Substitutions in a minibinder directed at a GNAT family acetyltransferase

The surface that the binder covers is made up of stretches of β-strand, together with the helices and loops that border them, and it mixes hydrophobic, polar and charged residues. It belongs to an acetyltransferase of the GNAT family from Pseudomonadota. The binder is a helical miniprotein of 64 residues.

Target sequence: MRIRPATEADVAALIAIDSVAPQDAHRRVQIRQWCMAGNCYLAEGEEGQLMAYGVLNGHFFGCGFIEMLMVAAGGRRHGTGARMIAALISRCPQPKLFTSTNRSNLPMRALLLKAGFIESGYIENLDENDPELVFFYPRRGAEN

Starting binder sequence: MTIRELRERGFSLRELAEYLVERYLEGELSKDFASPRGLRKNEGFTSEEADELVAIINELMAKQ

Folding the sequences together gives this model.
């Protein structure tokens, strides 16, 4: 499995693996925008098949933020999500890194906790009775 | 196959939850997939349907 920056040439393939984009023009536009901004990274298998993508920006109070993580259903479960998260952590140029997911998204919460994120608050009112949990990555030496 | 396609084929909320859990067990993950907001916005579920679907998913995940 190889992780690399996505470019505009990858947009069609990313649309094909995204669970929403085949039927949602807004998501297709988002994918293009993420690639053109240089914020999108993808994971490909040894035969070139796309297995996942992740989006990293600096738009959370000037801190790093993982905006999207998408692991394709047809891929192997052996650490694809964890490997993508590790790659985004290592590529994050900001000293602090955050991400978020709905309280109801138990699989994503488990993945983030396993990757070393800790809960760092929540945001009400984006969804009724399902707050957005905010997660922070404590880097080595980050306490300084 | 998308949740929308399965719903159009008449799958019940429990069948959809079982499908989603199976996909998660096979490695599918997304920050906005299967959330109540995503289900209402992207898949056309009512608030009641989305809440029920998520509750069933959580029940099934707890048995893992």

All structures and all changes in binding described here are computed, and none has been checked by measurement. In each round, a script makes one or two substitutions in the best design so far, and the variant is compared with that design. Residues belong to the binder unless they are identified as the target's.

Round 1. K31H and D32A, made together in a binder loop, are predicted to weaken affinity for the target. They replace adjacent, oppositely charged side chains with an imidazole ring and a methyl group. Neither the starting design nor the variant can be placed reliably on the target, so contacts offer no explanation. The starting design is retained.

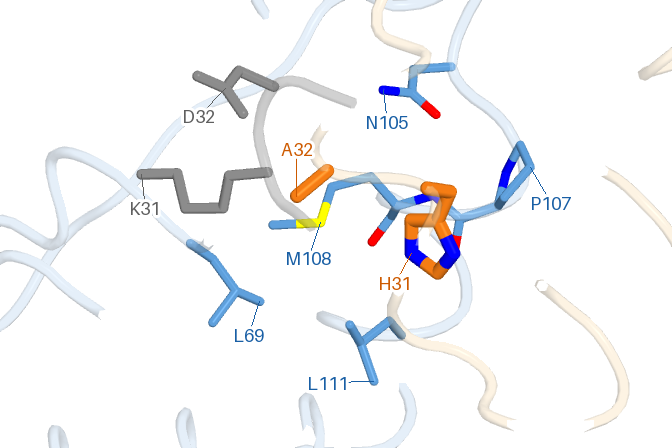
K31H and D32A near target L69, N105, P107, M108 and L111, with the old binder laid onto the new pose, old side chains in gray, new ones in orange and target residues in blue. Dashes in these pictures mark polar contacts in a single prediction; only those that persist from model to model count as bonds in the text.

Round 2. P36Y, in helix 3, is an affinity-enhancing change in the modelled complex. The binder, previously of uncertain position, now has a defined placement: Y36 rests against target E128 and D130, and its backbone hydrogen-bonds to target S104. Tyrosine supplies a broad ring and restores the backbone NH that proline lacks, and either could contribute. P36Y is carried forward.

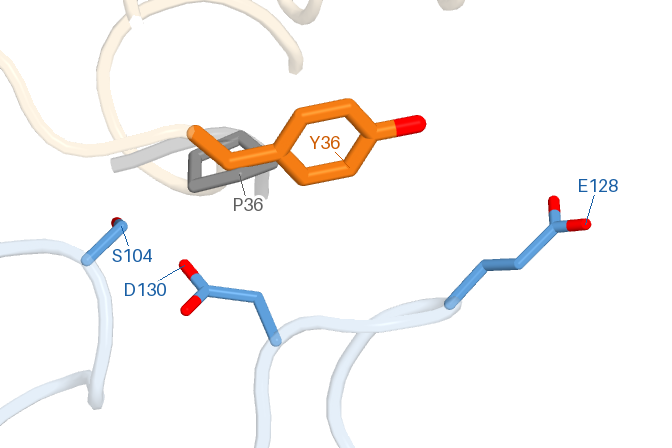
P36Y beside target S104, E128 and D130.

Round 3. With E28D and A34G, the computed complex seems more loosely bound. Both positions lie in the loop between helices 2 and 3, where E28 lies against target A73 and A34 grazes target S104. The variant has no dependable placement. Both side chains become shorter and glycine adds flexibility, but this round cannot separate their effects. Neither is kept.

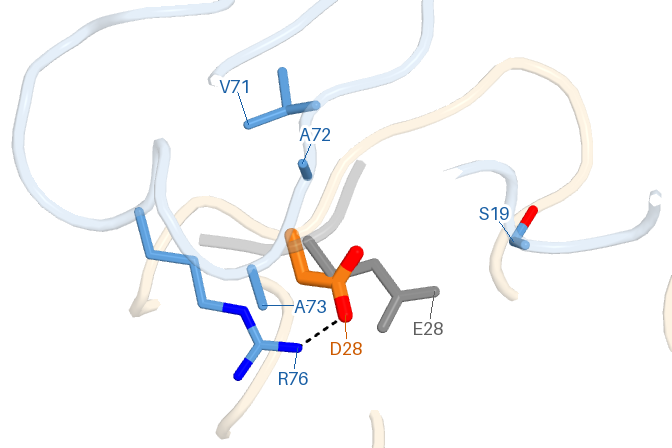
E28D with target S19, V71, A72, A73 and R76.

Round 4. E28D is made alone, and the predicted outcome for binding is a decline. The placement again becomes uncertain, so A34G is not needed to unsettle it. Aspartate preserves the charge but is one methylene shorter, which suggests that, in the present arrangement, position 28 needs the reach of glutamate to meet target A73. E28 stays.

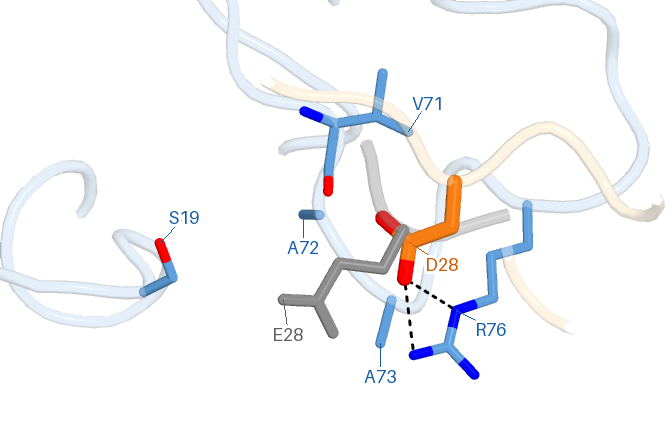
E28D shown against target S19, V71, A72, A73 and R76.

Round 5. Carrying K31H and N42Y, the binder is improved in predicted binding. K31 hydrogen-bonds to target T99 and the backbone of target I66 and S100, and lies along target E67 and M68. H31 instead sits among target M68, L69, T101 and M108 and hydrogen-bonds to the backbone of target L69 and S100. A largely neutral ring may suit these hydrophobic neighbours better than a charged amine. In helix 3, Y42 keeps the contact of N42 with target V20 and also reaches target D24. Elsewhere, M61 meets target L106, while E26 loses a backbone hydrogen bond to target G74. Neither substitution can be credited alone, and both are carried forward.

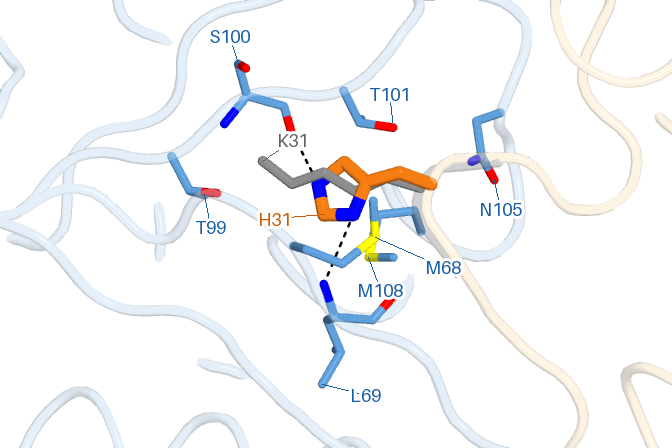
K31H among target M68, L69, T99, S100, T101, N105 and M108.

Round 6. E26P, set against the best design so far, gives much weaker predicted binding. E26, at the end of helix 2, only skims target G75, R76 and R77, yet the variant cannot be positioned with confidence. Proline restricts the backbone and removes its NH, so distortion of the helix end is a likelier cause than the loss of such light contacts. The variant is discarded.

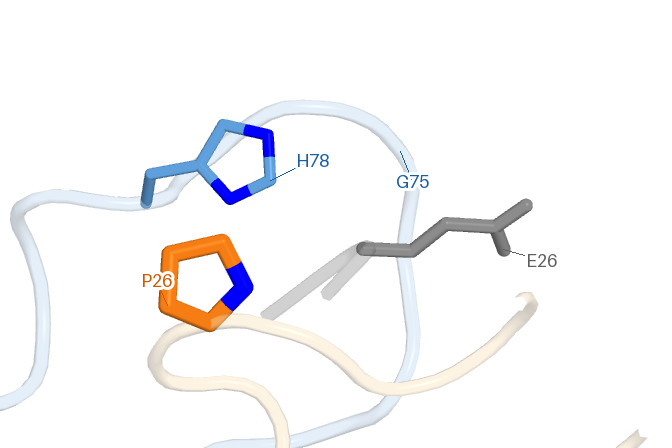
E26P near target G75 and H78, with the variant laid onto the earlier design's pose.

Round 7. G27Y and L29M together are expected to weaken affinity greatly. G27 makes glancing contact with target V71. L29 shares a backbone hydrogen bond with that residue and nestles among target V71, P107, M108 and L111. The variant has no well-defined binding mode. Tyrosine may crowd the turn, or flexible methionine may fit the hydrophobic patch less well than leucine. Both are dropped.

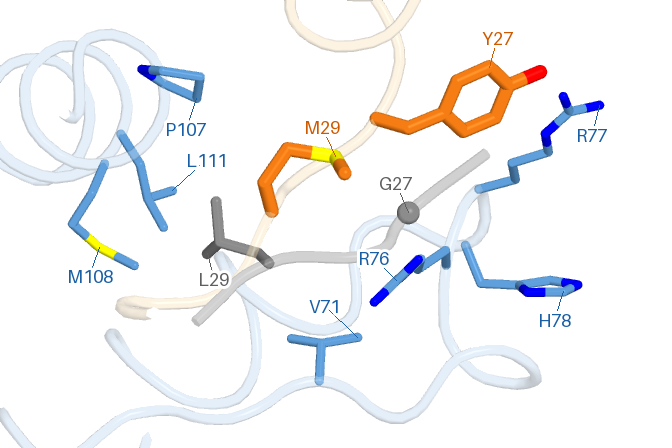
G27Y and L29M with target V71, R76, R77, H78, P107, M108 and L111.

Round 8. S35H is computed to be an affinity-reducing change. Serine and histidine at this loop position both lie against target N105, so the larger side chain gains no new partner. The contacts do not explain the decline, and S35 is retained.

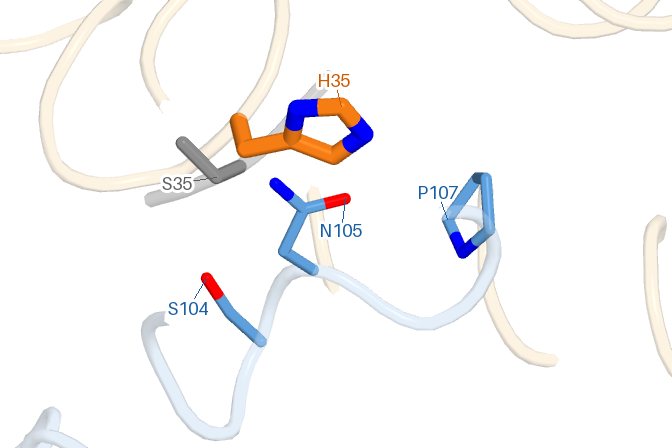
S35H beside target S104, N105 and P107.

Round 9. With Y24T, in helix 2, the modelled complex seems less tightly bound. Both residues touch target P107. An aromatic ring offers proline a broad face to stack against, which the short, β-branched threonine probably cannot match, and threonine is also less favorable in a helix. Y24 stays.

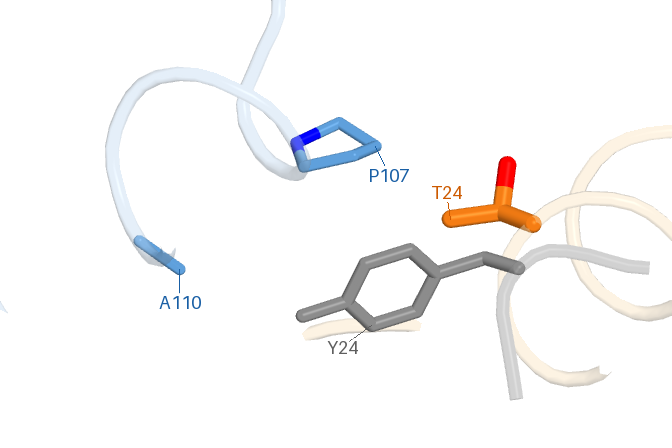
Y24T beside target P107 and A110.

Round 10. E28D and D32A are introduced together, and predicted binding declines. Beforehand, E28 contacts target A73, while D32 touches target V20 and forms a salt bridge with target R27. Afterwards, the binder's position is uncertain. Alanine cannot form the salt bridge, but E28D alone is unfavorable in round 4, so the share due to D32A is unknown. Neither is kept.

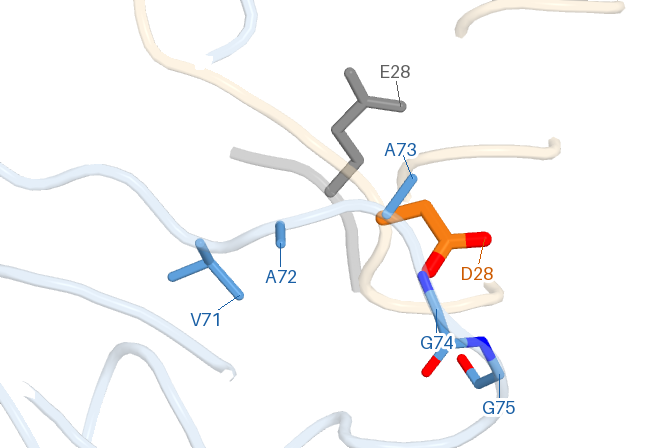
E28D near target V71, A72, A73, G74 and G75, with the variant laid onto the earlier design's pose.

Round 11. Carrying G27W, the binder is severely impaired in predicted binding. G27 has only a marginal contact with target V71, but with tryptophan no reliable placement remains. Taken with round 7, this suggests that the turn after helix 2 lacks room for an aromatic ring or needs backbone angles best adopted by glycine. G27 is retained.

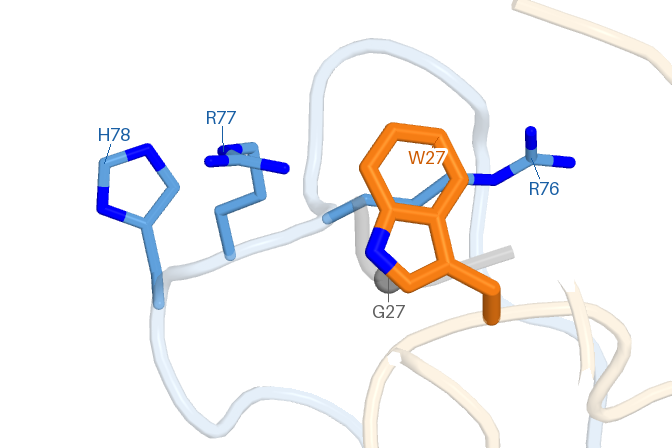
G27W beside target R76, R77 and H78.

Round 12. F33E, compared with the best design so far, gives much stronger predicted binding. F33, in the loop, only brushes target N105, and E33 has no persistent partner on the target. The binder as a whole shifts, however. R23 gains a hydrogen bond to the backbone of target V71, and Y24 extends over target A110 and L111. L29 gives up its contacts with target V71 and L111, including the backbone hydrogen bond. The benefit appears indirect, perhaps because trading a little-used hydrophobic ring for a readily solvated carboxylate lets the loop settle differently. F33E is carried forward.

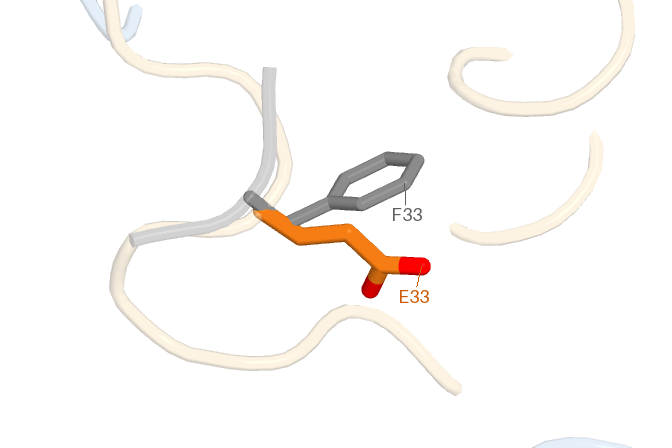
F33E, with no target residue near enough to be drawn.

Round 13. E28W is predicted to weaken affinity sharply. In the shifted arrangement, E28 lies against target V71 and hydrogen-bonds to the backbone of target H78. W28 touches target V71 and R76 but lacks that bond. R23 also loses its bond to target V71, although R37 gains contact with target D127. A bulky indole seems a poor replacement for a carboxylate beside this stretch of target backbone. The variant is set aside.

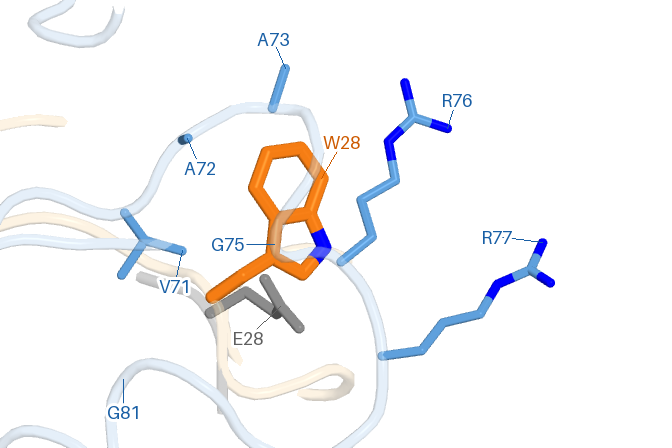
E28W with target V71, A72, A73, G75, R76, R77 and G81.

Round 14. D32A on its own is a strongly affinity-reducing change in the model. D32 lightly touches target N102 and N105, and A32 keeps only the latter contact. R37 loses a hydrogen bond to target N102 and comes against target D127. The direct contacts seem too slight to explain so large an effect, so aspartate may instead help to organize the loop and orient R37. D32 stays.

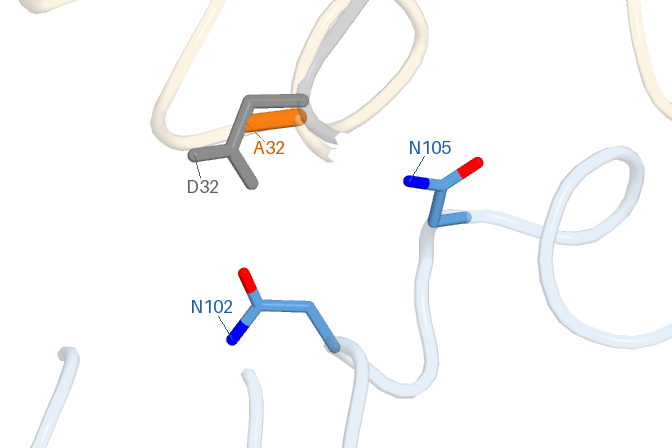
D32A beside target N102 and N105.

Round 15. With Y24I, the computed complex seems far more loosely bound. Y24 now spans target P107, A110, L111 and K114, along one face of a helix, whereas the variant cannot be placed with any certainty. Like threonine in round 9, isoleucine is β-branched and has no ring, which suggests that hydrophobicity alone does not replace the shape and reach of tyrosine. Y24 is retained.

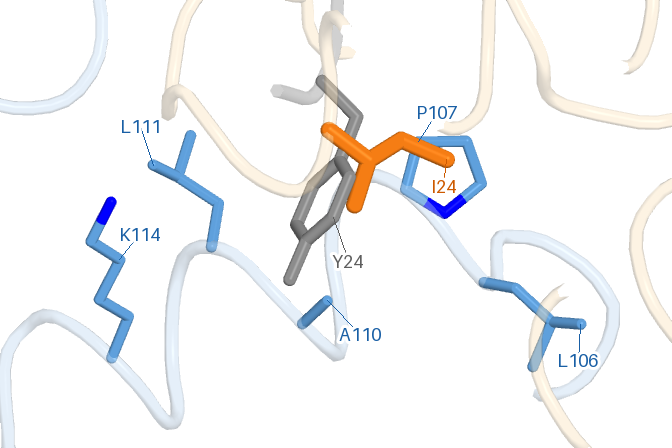
Y24I with target L106, P107, A110, L111 and K114.

Round 16. H31F is made in the loop, and the predicted outcome for binding is an improvement. H31 contacts target M68 and L69 and hydrogen-bonds to target L69, S100 and N105. Of these bonds, F31 keeps only the backbone-to-backbone pairing with target L69, but its ring fits among target I66, E67, M68, L69 and M108. E26 also gains a salt bridge with target R77, and E28 a hydrogen bond to the backbone of target T80. Nonpolar packing appears to be worth more at position 31 than side-chain hydrogen bonds. H31F is carried forward.

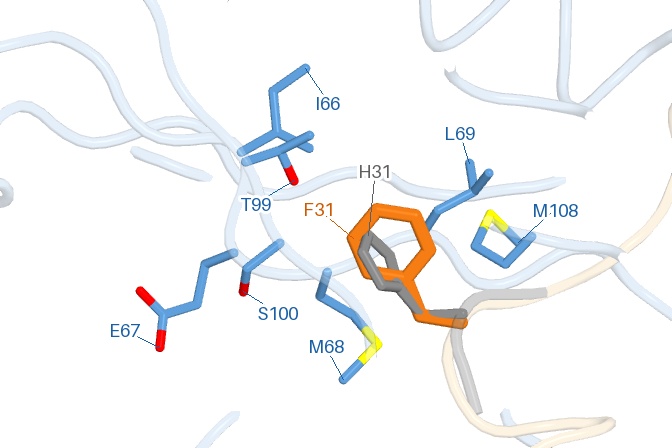
H31F among target I66, E67, M68, L69, T99, S100 and M108.

Round 17. Carrying S30R, the binder is greatly impaired in expected binding. Both loop residues lie against target M70 and hydrogen-bond to the backbone of target V71. Nearby, R23 loses its own bond to target V71, and S35 gains contact with target N102. These modest changes hardly account for the size of the loss, though the long, charged arginine may be difficult to accommodate against the strand. S30 stays.

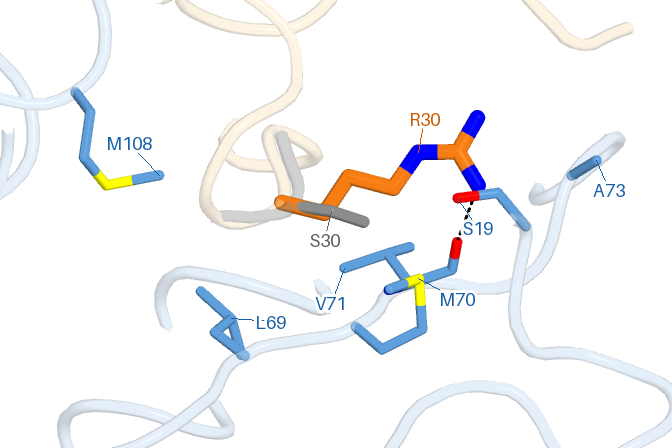
S30R with target S19, L69, M70, V71, A73 and M108.

Round 18. S30N, relative to the best design so far, gives weaker predicted binding. Asparagine preserves the contacts of serine with target M70 and V71, but E28 loses its bond to the backbone of target T80. Both larger replacements are unfavorable, arginine more so, which is consistent with limited space at position 30. The variant is dropped.

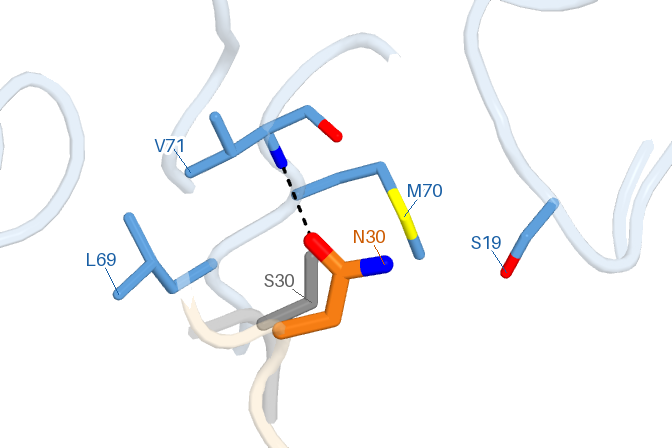
S30N with target S19, L69, M70 and V71.

Round 19. E28D and V54I together are predicted to improve affinity. E28 touches target V71 and hydrogen-bonds to target H78, G79 and T80, whereas D28 lies against target R76 and bonds to the backbone of target R77. Y19 gains a hydrogen bond to target R76, and R23 moves against that same arginine despite their like charges. The bond from R23 to target V71 is lost, as is a salt bridge from R37 to target E132. In helix 4, V54 and I54 both merely graze target S104. The contrast with round 4 may reflect the intervening substitutions and shifted placement, or V54I, and neither change can be credited alone. Both are kept.

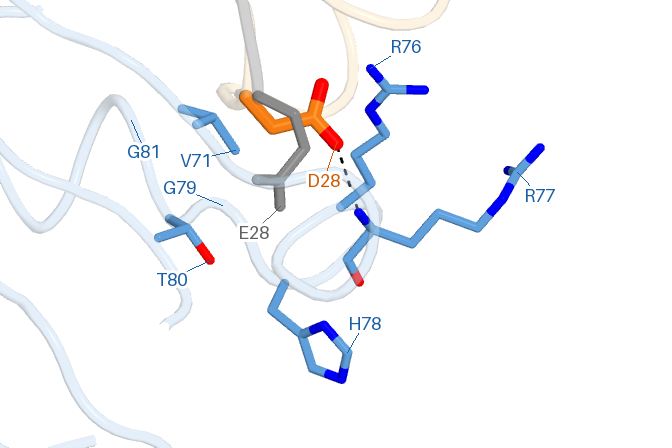
E28D with target V71, R76, R77, H78, G79, T80 and G81.

The best design overall is that of round 19, which carries E28D, H31F, F33E, P36Y, N42Y and V54I. It is predicted to bind far better than the starting design, and its interface is modelled with confidence.

Final binder sequence: MTIRELRERGFSLRELAEYLVERYLEGDLSFDEASYRGLRKYEGFTSEEADELIAIINELMAKQ

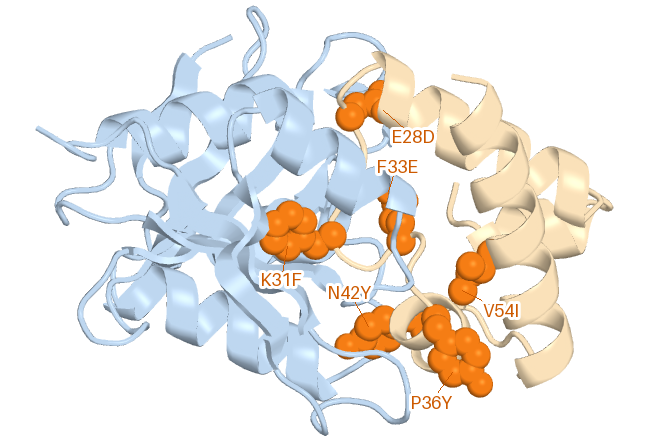
The whole final complex, with the target in pale blue, the binder in pale orange and the side chains that differ from the start as orange spheres.

The predictions favor a binder that lays a loop along the target strand running from I66 to V71. Position 31 does best with a nonpolar aromatic ring among target I66, M68, L69 and M108, with its backbone paired to target L69. Position 30 favors a small serine beside target M70 and V71. A hydrophobic face of the target helix from L106 to L111 provides a second anchor, covered by an aromatic residue at position 24 together with L29, A34, I57, N58 and M61.

Next to target R76 through A82, the favored arrangement is a glycine at position 27 between two acidic residues. E26 pairs with target R77, and position 28 hydrogen-bonds to the target backbone, with the choice of glutamate or aspartate apparently depending on the rest of the design. At the edges, Y36 bonds through its backbone to target S104, R37 pairs with target D127, and Y42 covers target V20. Acidic residues are also favored at positions 32 and 33, despite little direct contact. The predictions disfavor proline at 26 or 36, bulky aromatics at 27 or 28, phenylalanine at 33, β-branched residues at 24, larger replacements for serine at 30 or 35, and removal of the carboxylate at 32.